Designing a minibinder for malonate decarboxylase holo-ACP synthase

How does a small protein cover exposed hydrophobic side chains when charged ones lie all around them? That is the problem posed by this site on malonate decarboxylase holo-ACP synthase from Ferrimicrobium acidiphilum, where leucines, valines and prolines share a surface of strands and loops with arginines and glutamates. The binder is a helical protein of 84 residues. All structures and binding effects described here are computed, and none has been measured.

Target sequence: MVISSATRRAGATKAAPRPHDLLRIDANTLISDDSATPQEWVSHCLSRTPWVVVRWSPAGNELVAVGVRGDDRVQRFAAWVPLSAINQILSPEDLVGHIDGIDPNFAVAEAAKSARDLFKTFGLTWGVTGSVGFTLATGFNAIHSASDLDLVVRVSAETVIGEREWKHISTSLASLPCRVDARISALIGEISLNEYVAAASEPVLVRTAEGPKLISDPLGAR

Starting binder sequence: MPIEEAIEEVIDYLERKFRNLEDEEYKKQFEDFEIQFIDYMMKKLKEFEGLPEEELEEKLEEEKKKFYRLVDAAFEDLKDDFDF

In silico complex, binder last:
């Protein structure tokens, strides 16, 4: 008699989705504000590519704040989805293993490979976001010749990267063949790498679930 | 007063950036940011009290550019809920 399973604790839960995660969903589960009605392009995009991006928003019970990405830059729609409606979660970090598949005719392909080597040198956990991340996650191409490389770098209290190392990383990313939009994701919030380096001792804009805040020494580096 | 004029100019810039913001959550986030930003700006600009007029004017122009960049970045962070 071996069927008893005591390993299932207070219920199976997955780690909560975080900003920039890509969620595969059932399109009919999208929830919007009372004043916002999904336009036809939303239904079209989700029927083709049923993926949404987790946004910064105050935490809600059982709902995840998401955005629907359309084909045009102006086609963005804010919504929510129930946790129960999520079929798959891909983090920016999950996508790094696929960057060799980016069409090499795009400058972001070489930039992503160079960023991978750079972050490996510093032992930093990182991931791709934006159009590159969307393309790698969904298989639907969102990359064009002028696309930026958007990425996030994860830091924790145990990260031993100081101001000199961040400046080196910023300079290295600036030398790549496309514009790189690098964000530092920390417990306090999300920070532009370039703004962090440029600010020196001045307060830095930090993106939080409660909105933007000005914070002195947000990474505690000094 | 040049410092007071710089403050008013930056506040006017803030208002123009956010004039048509209709979403209630964004309004709240903007108001919270505005309070923090104005407090920071006033403290920063008070460091310039007593400077000679030519030096003051140069420093005020330099700081106004930094303030505009911060306002722009905060506005884009509000919009970047959608820019992915």
């Amino acid at each position: 008699m071996v069927i008893s399973s005591a390993t299932r604790r207070a219920g199976a839960t997955k780690a909560a989705p975080r900003p920039h995660d890509l969620l595969r969903i059932d399109a009919n589960t999208l929830i919007s504000d009372d004043s916002a009605t999904p336009q036809e392009w939303v239904s079209h995009c989700l029927s083709r590519t049923p993926w949404v991006v987790v946004r910064w928003s105050p935490a809600g019970n059982e709902l995840v704040a998401v955005g629907v990405r359309g084909d045009d830059r102006v086609q963005r729609f804010a919504a929510w989805v129930p946790l129960s409606a999520i079929n798959q979660i891909l983090s920016p970090e999950d996508l790094v293993g696929h960057i060799d598949g980016i069409d090499p005719n795009f400058a972001v392909a070489e930039a992503a490979k160079s960023a991978r080597d750079l972050f490996k040198t510093f032992g930093l956990t990182w991931g791709v976001t934006g159009s590159v991340g969307f393309t790698l996650a969904t298989g639907f191409n969102a990359i064009h010749s002028a696309s930026d490389l958007d990425l996030v770098v994860r830091v924790s209290a145990e990260t031993v990267i100081g101001e000199r190392e961040w400046k080196h990383i910023s300079t290295s990313l600036a030398s790549l063949p496309c514009r790189v939009d690098a964000r530092i994701s920390a417990l306090i919030g999300e920070i532009s790498l370039n703004e962090y380096v440029a600010a020196a001792s001045e307060p830095v804009l930090v993106r939080t679930a409660e909105g933007p805040k000005l914070i002195s020494d947000p990474l505690g580096a000094r | 007063m040049p410092i007071e004029e710089a403050i008013e100019e930056v506040i006017d810039y803030l208002e123009r950036k956010f004039r048509n913001l209709e979403d209630e959550e964004y309004k709240k986030q903007f108001e919270d940011f505005e309070i923090q930003f104005i407090d920071y700006m006033m403290k920063k600009l008070k460091e310039f009290e007593g400077l000679p007029e030519e030096e003051l004017e140069e420093k005020l122009e330099e700081e106004k550019k930094k303030f505009y960049r911060l306002v722009d970045a905060a506005f884009e962070d509000l919009k970047d809920d959608f820019d992915f």

Each design mutates the template, meaning the best binder so far, and is compared with it. The starting binder is the first template. It meets the target through its second and third helices and its C-terminal tail.

1. What happens when D72E, D81P and F84Q are made together? They are predicted to be harmless, and with no gain the template stays. Binder position 72 makes no lasting contact either way. Proline 81 still rests against target R55 but cannot keep the salt bridge to target R207. Glutamine 84 gives up the ring's contact with target V53, while meeting target D150 and hydrogen bonding through its backbone to target R69. These new contacts may offset the losses.

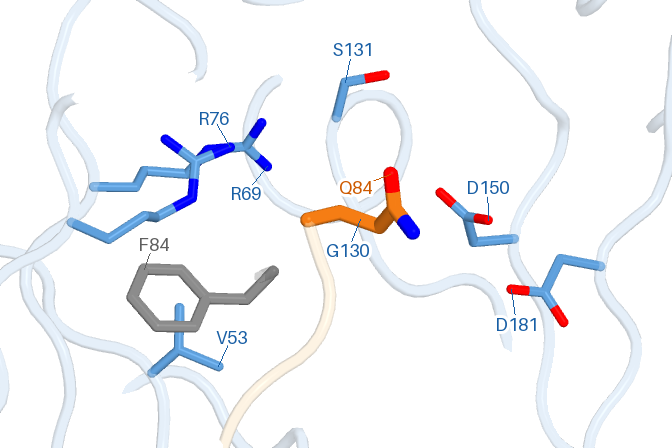
F84Q, with the old side chain in gray, the new one in orange, and target residues including V53, R69 and D150 in blue. Each close-up shows one of several predicted models, with close polar atoms joined by dashes; a bond that most other predictions lack is treated as absent in the text.

2. How does the binder fare with L70A, F82L and F84Y? This set is predicted to be very harmful. In the template, binder L70 lies against target L214, F82 against target R76, F77 and A78, and F84 against target V53 and R69. The mutant cannot be placed reliably, so its contacts are unknown. Disturbing helix and tail at once may remove too much support.

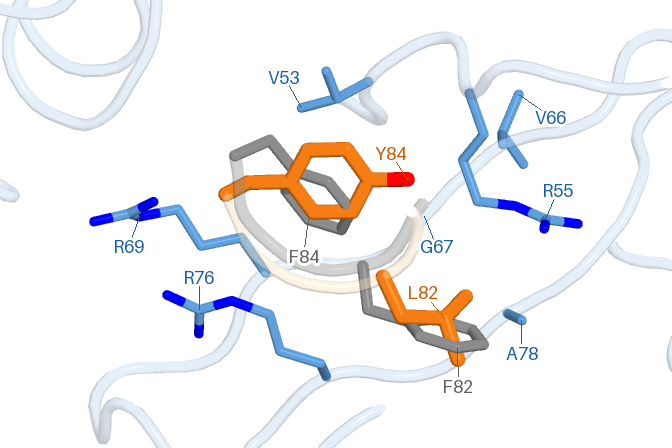
F84Y and F82L, with target residues including V53, R69, R76 and A78.

3. What do Y40S, A74Y and D81E do? Together they are predicted to be harmful. Binder Y40 covers target P203 and L214, whereas serine only grazes P203. Tyrosine 74 meets target L205 and P212 as alanine does, but with far more bulk, and glutamate 81 lets go of target R55 and R207. The binder settles differently, perhaps because one contact point shrinks while another grows.

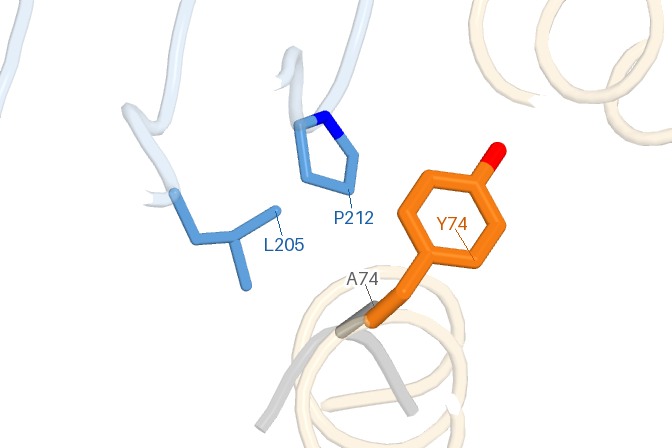
A74Y beside target L205 and P212.

4. What about F37L, D81E and F82Y? These are predicted to be harmless and are not kept. Leucine 37 hardly reaches target L214, which the phenylalanine contacts. Glutamate 81 forms its salt bridge with target R55 instead of R207. Tyrosine 82 stays against target R76 and A78 and adds a hydrogen bond from its backbone to R76. Each residue keeps its chemical character, which may be why little changes.

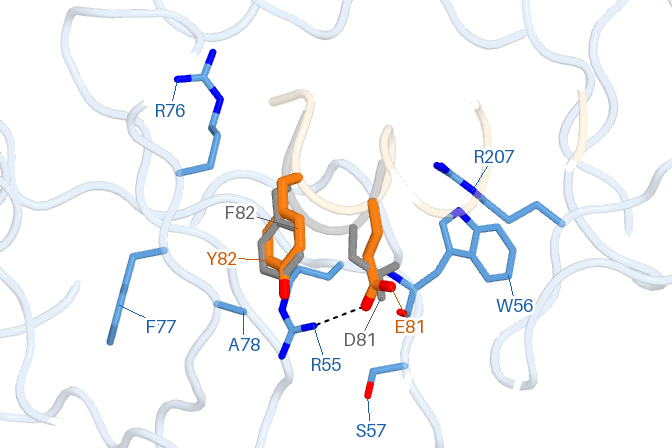
F82Y and D81E, with target residues including R55, R76, A78 and R207.

5. Does D80Q alone make a difference? It is predicted to be harmless, leaving the template as it is. The neutral amide loses the salt bridge to target R183, and binder D81 slips off target R55. That bridge seems to contribute little, as is common for charge pairs exposed to water.

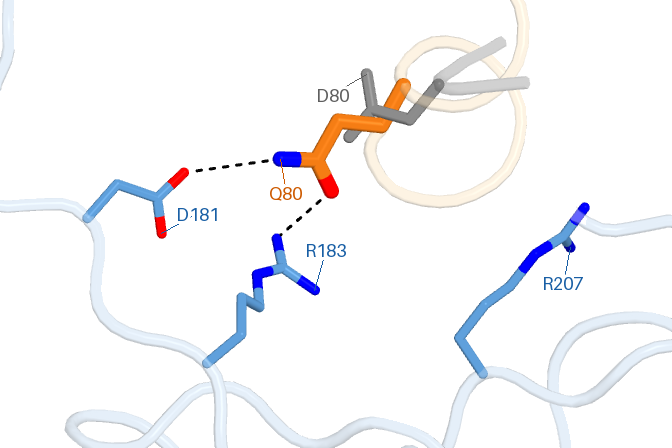
D80Q near target D181, R183 and R207.

6. What follows from F82L, D83G and F84Q in the tail? The combination is predicted to be harmless, though it is not adopted. The binder changes position, and its tail loses the aromatic contacts and the salt bridge from D83 to target R73. Binder D81 gains a hydrogen bond from its backbone to target R55. The contacts do not readily explain why so much loss costs so little.

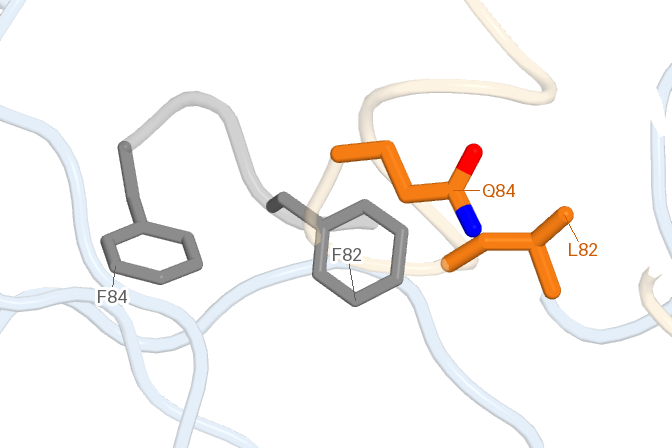
F84Q and F82L, with the old binder laid onto the new pose and no target residue close enough to draw.

7. How does D81Q compare with the template? It too is predicted to be harmless and is set aside. Glutamine only brushes target R55, W56 and R207, with no salt bridge. Binder F33 also leaves target L214, and binder F84 leaves target R69. This template apparently does not depend on a charge at position 81.

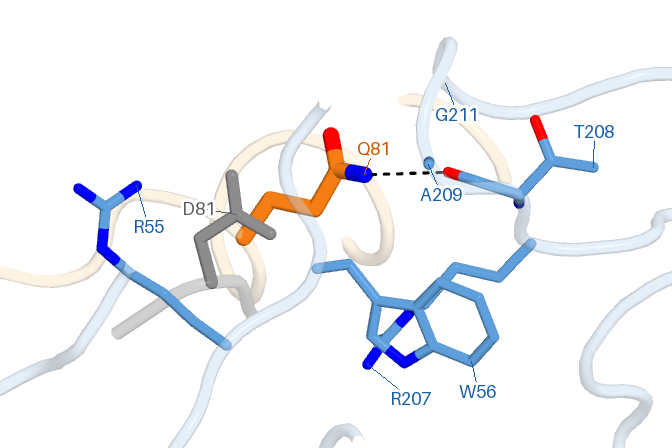
D81Q with target residues including R55, W56 and R207.

8. What is the effect of F33L, A74N and F82L? The effect is predicted to be very harmful. Binder F33 spans target L205, P212 and L214, but leucine only skims L205 and P212. Asparagine 74 brings a polar amide to target L205 and loses P212, while leucine 82 retains just target R76. The binder moves, taking its F37 and L70 off target L214. Since F82L is tolerated in design 6, poorer coverage of this hydrophobic patch is a plausible cause, although no mutation is isolated.

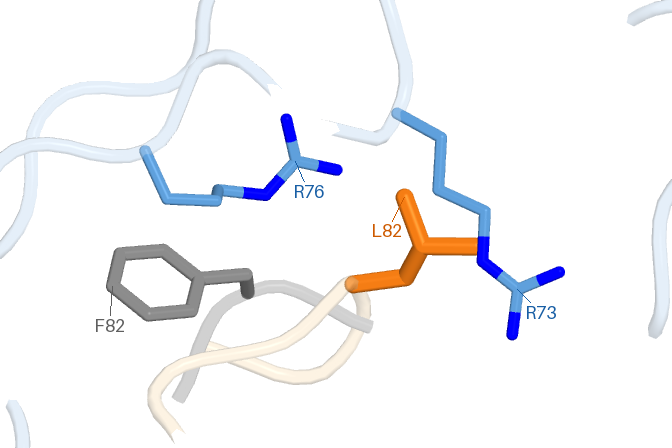
F82L near target R73 and R76, with the old binder laid onto the new pose.

9. What does A73R do in the third helix? It is predicted to be helpful, and this design becomes the template. Alanine scarcely reaches target L205, whereas arginine lies along it and forms a salt bridge with target E195. Elsewhere, binder Y26 gains a hydrogen bond to target R55 and binder K79 meets target R76. The added reach and charge pairing probably outweigh both the nearby positive charge of target R183 and a lost hydrogen bond from the backbone of binder D77 to target R207.

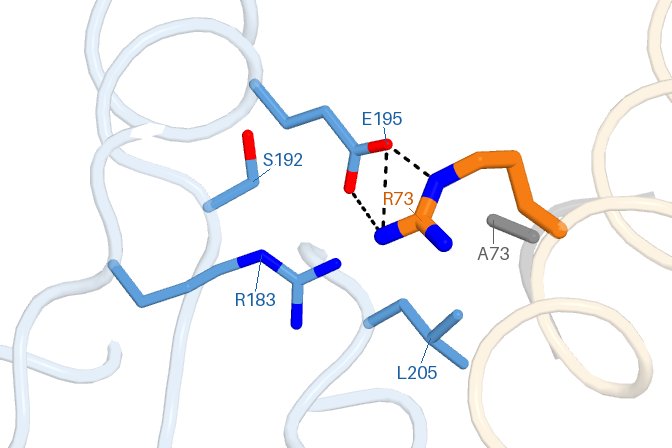
A73R among target R183, S192, E195 and L205.

10. Does P2A in the first helix matter? The mutation is predicted to be harmless and is not carried forward. Neither residue engages the target. The contact between binder K79 and target R76 disappears, which suggests that it is of minor value.

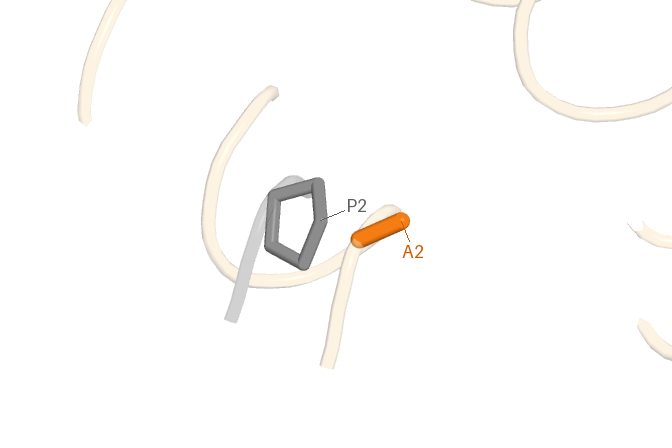
P2A, with no target residue close enough to draw.

11. What comes of D23T, Q36E and D77M? They are predicted to be helpful, and all three join A73R in the template. Position 23 remains at the fringe of target A78. Glutamate 36 keeps the hydrogen bond to the backbone of target L214 and adds contact with target K213. Methionine 77 trades a salt bridge with target R183 for a broad fit across target L205, V206, R207 and P212. Binder L78 now reaches target P212, D81 bonds to the backbone of target W56, and F82 reaches target V53. A flexible nonpolar chain on the hydrophobic patch is an appealing explanation, but the credit belongs to the set.

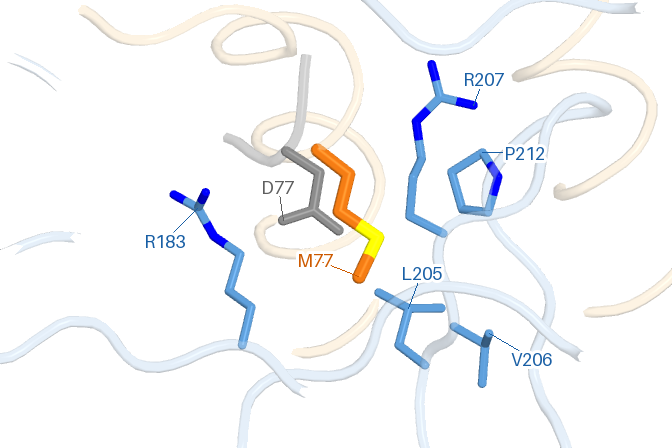
D77M with target R183, L205, V206, R207 and P212.

12. How does this template respond to Q29R, F82I and D83G? The mutations are predicted to be harmful. Arginine 29 loses glutamine's hydrogen bond to target R207. Binder F82 by now nestles among target V53, R55, G67 to R69 and R76 to A78, and isoleucine keeps only R55, G67 and R76. Position 83 is marginal before and after. Binder E25 and Y26 also lose their bonds to target R55, so the cost may come from the helix, the tail or both.

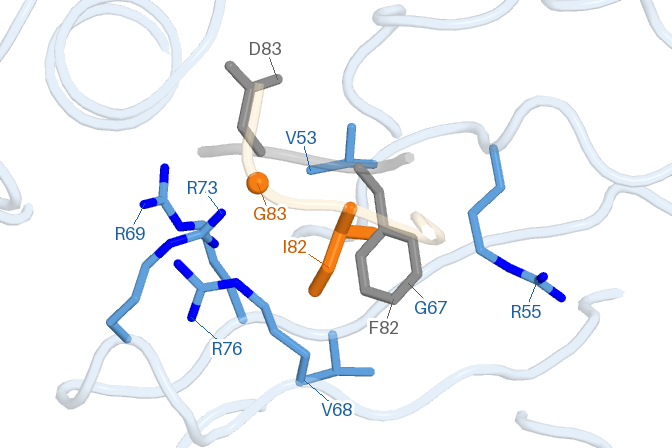
F82I and D83G, with target residues including V53, R55, G67 and R76.

13. What if the mutations are E25K, K66R and L70H? This group is predicted to be very harmful. Reversing the charge at 25 removes a salt bridge to target R55 and a hydrogen bond to target S57, and binder Y26 and Q29 lose their hydrogen bonds too. Arginine 66 gains a salt bridge with target E202, evidently too little to compensate. Histidine 70 sets a polar ring against target L214, which leucine only grazes, and this may add to the cost.

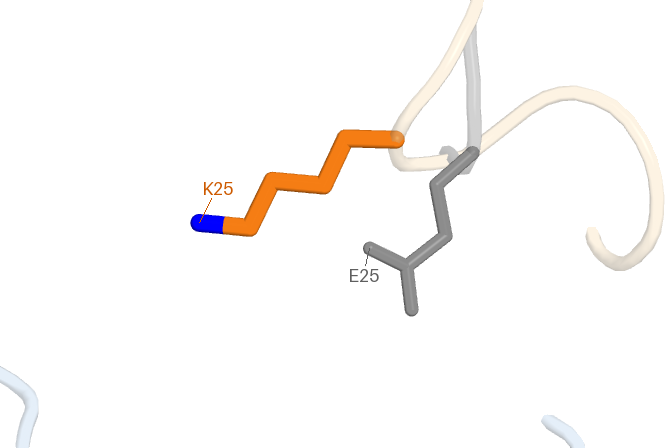
E25K, with the old binder laid onto the new pose and no target residue close enough to draw.

14. What does D81P do on its own? Here it is predicted to be harmful. Aspartate hydrogen bonds to the backbone of target W56 and pairs with target R207, and proline does neither. Binder E25 and Y26 also come away from target R55. The same mutation is tolerated within design 1, where the template lacks the bond to target W56, so the aspartate may matter more as the interface around it develops.

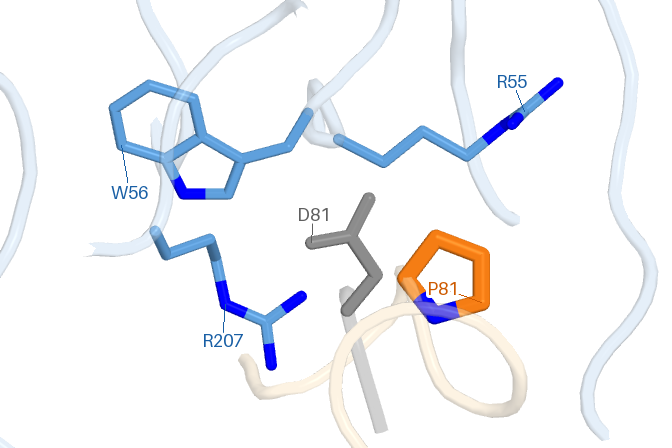
D81P beside target R55, W56 and R207.

15. How do E25K, Q29R and K66R act together? They are predicted to be harmful. Lysine 25 again forfeits the bonds to target R55 and S57. Arginine 29 stays against target E210 and G211 but lacks the hydrogen bond to target R207, and position 66 finds no regular partner. Added positive charge probably suits this arginine-bearing edge poorly. The setback is milder than in design 13, which hints at a cost for L70H without proving one.

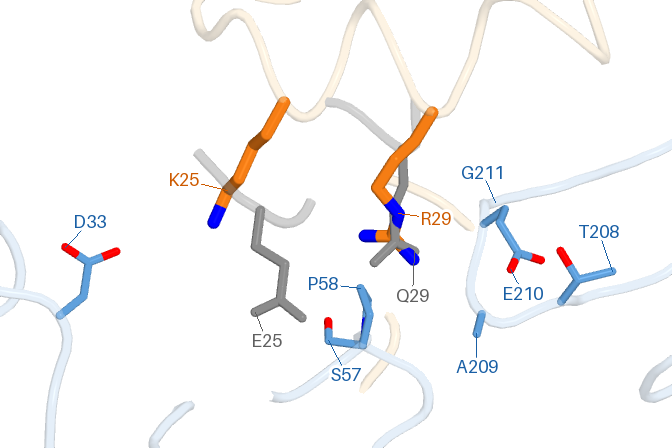
Q29R and E25K, with target residues including D33, S57, E210 and G211.

16. And what of F84Q by itself? It is predicted to be harmful. The ring sits against target V53, R69, G130 and F134, while glutamine makes only glancing contact with target R73 and G130. Binder E25 and Y26 again lose their bonds to target R55. F84Q is tolerated within designs 1 and 6, but the starting ring does not engage target G130 or F134, so there is presumably more to lose now.

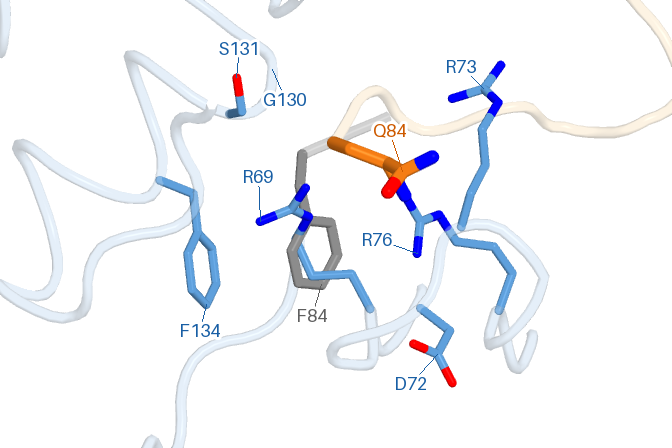
F84Q with target residues including R69, R73, G130 and F134.

17. What does the extra methylene of D81E do? Although the charge is unchanged, the mutation is predicted to be harmful. Glutamate holds neither target W56 nor target R207, which pairs with binder D83 instead. Binder E25 and Y26 lose their bonds to target R55, and Q29 its bond to target R207. Glutamate is tolerated within design 4, but this template seems to need the shorter reach of aspartate.

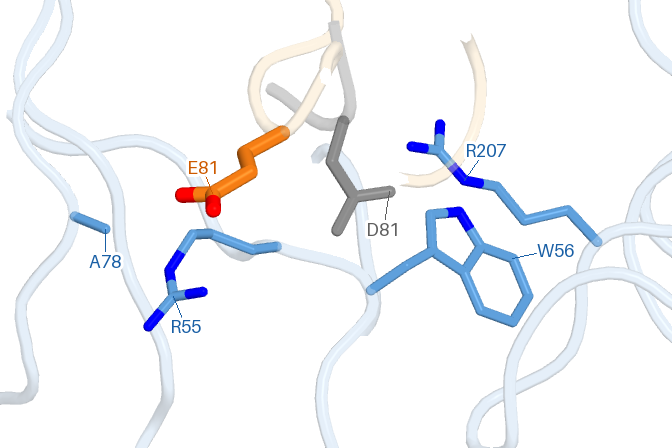
D81E near target R55, W56, A78 and R207.

The best binder overall is design 11, which carries D23T, Q36E, A73R and D77M. It is predicted to be far better than the starting binder, and its interface is modelled with confidence.

Final binder sequence: MPIEEAIEEVIDYLERKFRNLETEEYKKQFEDFEIEFIDYMMKKLKEFEGLPEEELEEKLEEEKKKFYRLVDRAFEMLKDDFDF

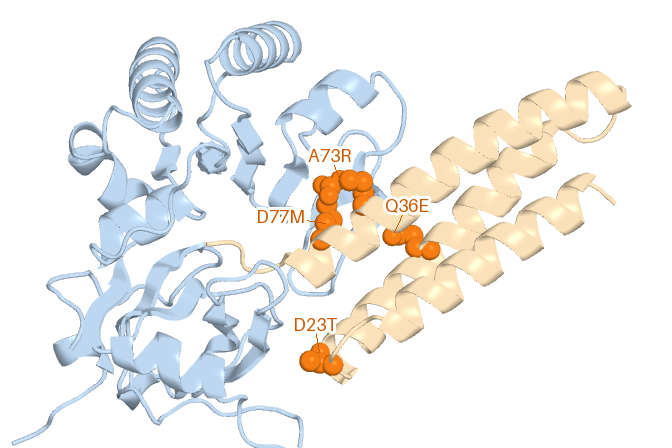
The whole final complex, with the target in pale blue, the binder in pale orange, and side chains that differ from the start as orange spheres.

What, then, does this target want from a binder? The predictions favor nonpolar cover over target P203, L205, P212 and L214, supplied by aromatic F33 and Y40, small A74, and aliphatic M77 and L78. Designs that shrink either ring while enlarging position 74 fare worse, as do the combinations that replace binder L70.

Around that patch, they favor polar side chains of matching charge and reach: arginine at 73 for target E195, glutamate at 25 for target R55 and S57, glutamine at 29 for target R207, and aspartate at 81 for target W56 and R207. Salt bridges to target R183 appear dispensable. In the tail, they favor aromatic rings at 82 and 84, seated around target V53 and R69.

The changes to avoid are positive charge at binder positions 25 and 29, though these are tested only in combinations, and, in the final interface, proline or glutamate at 81 and glutamine at 84. A mutation predicted to be harmless in an early design can become costly once the residue it replaces is more fully engaged.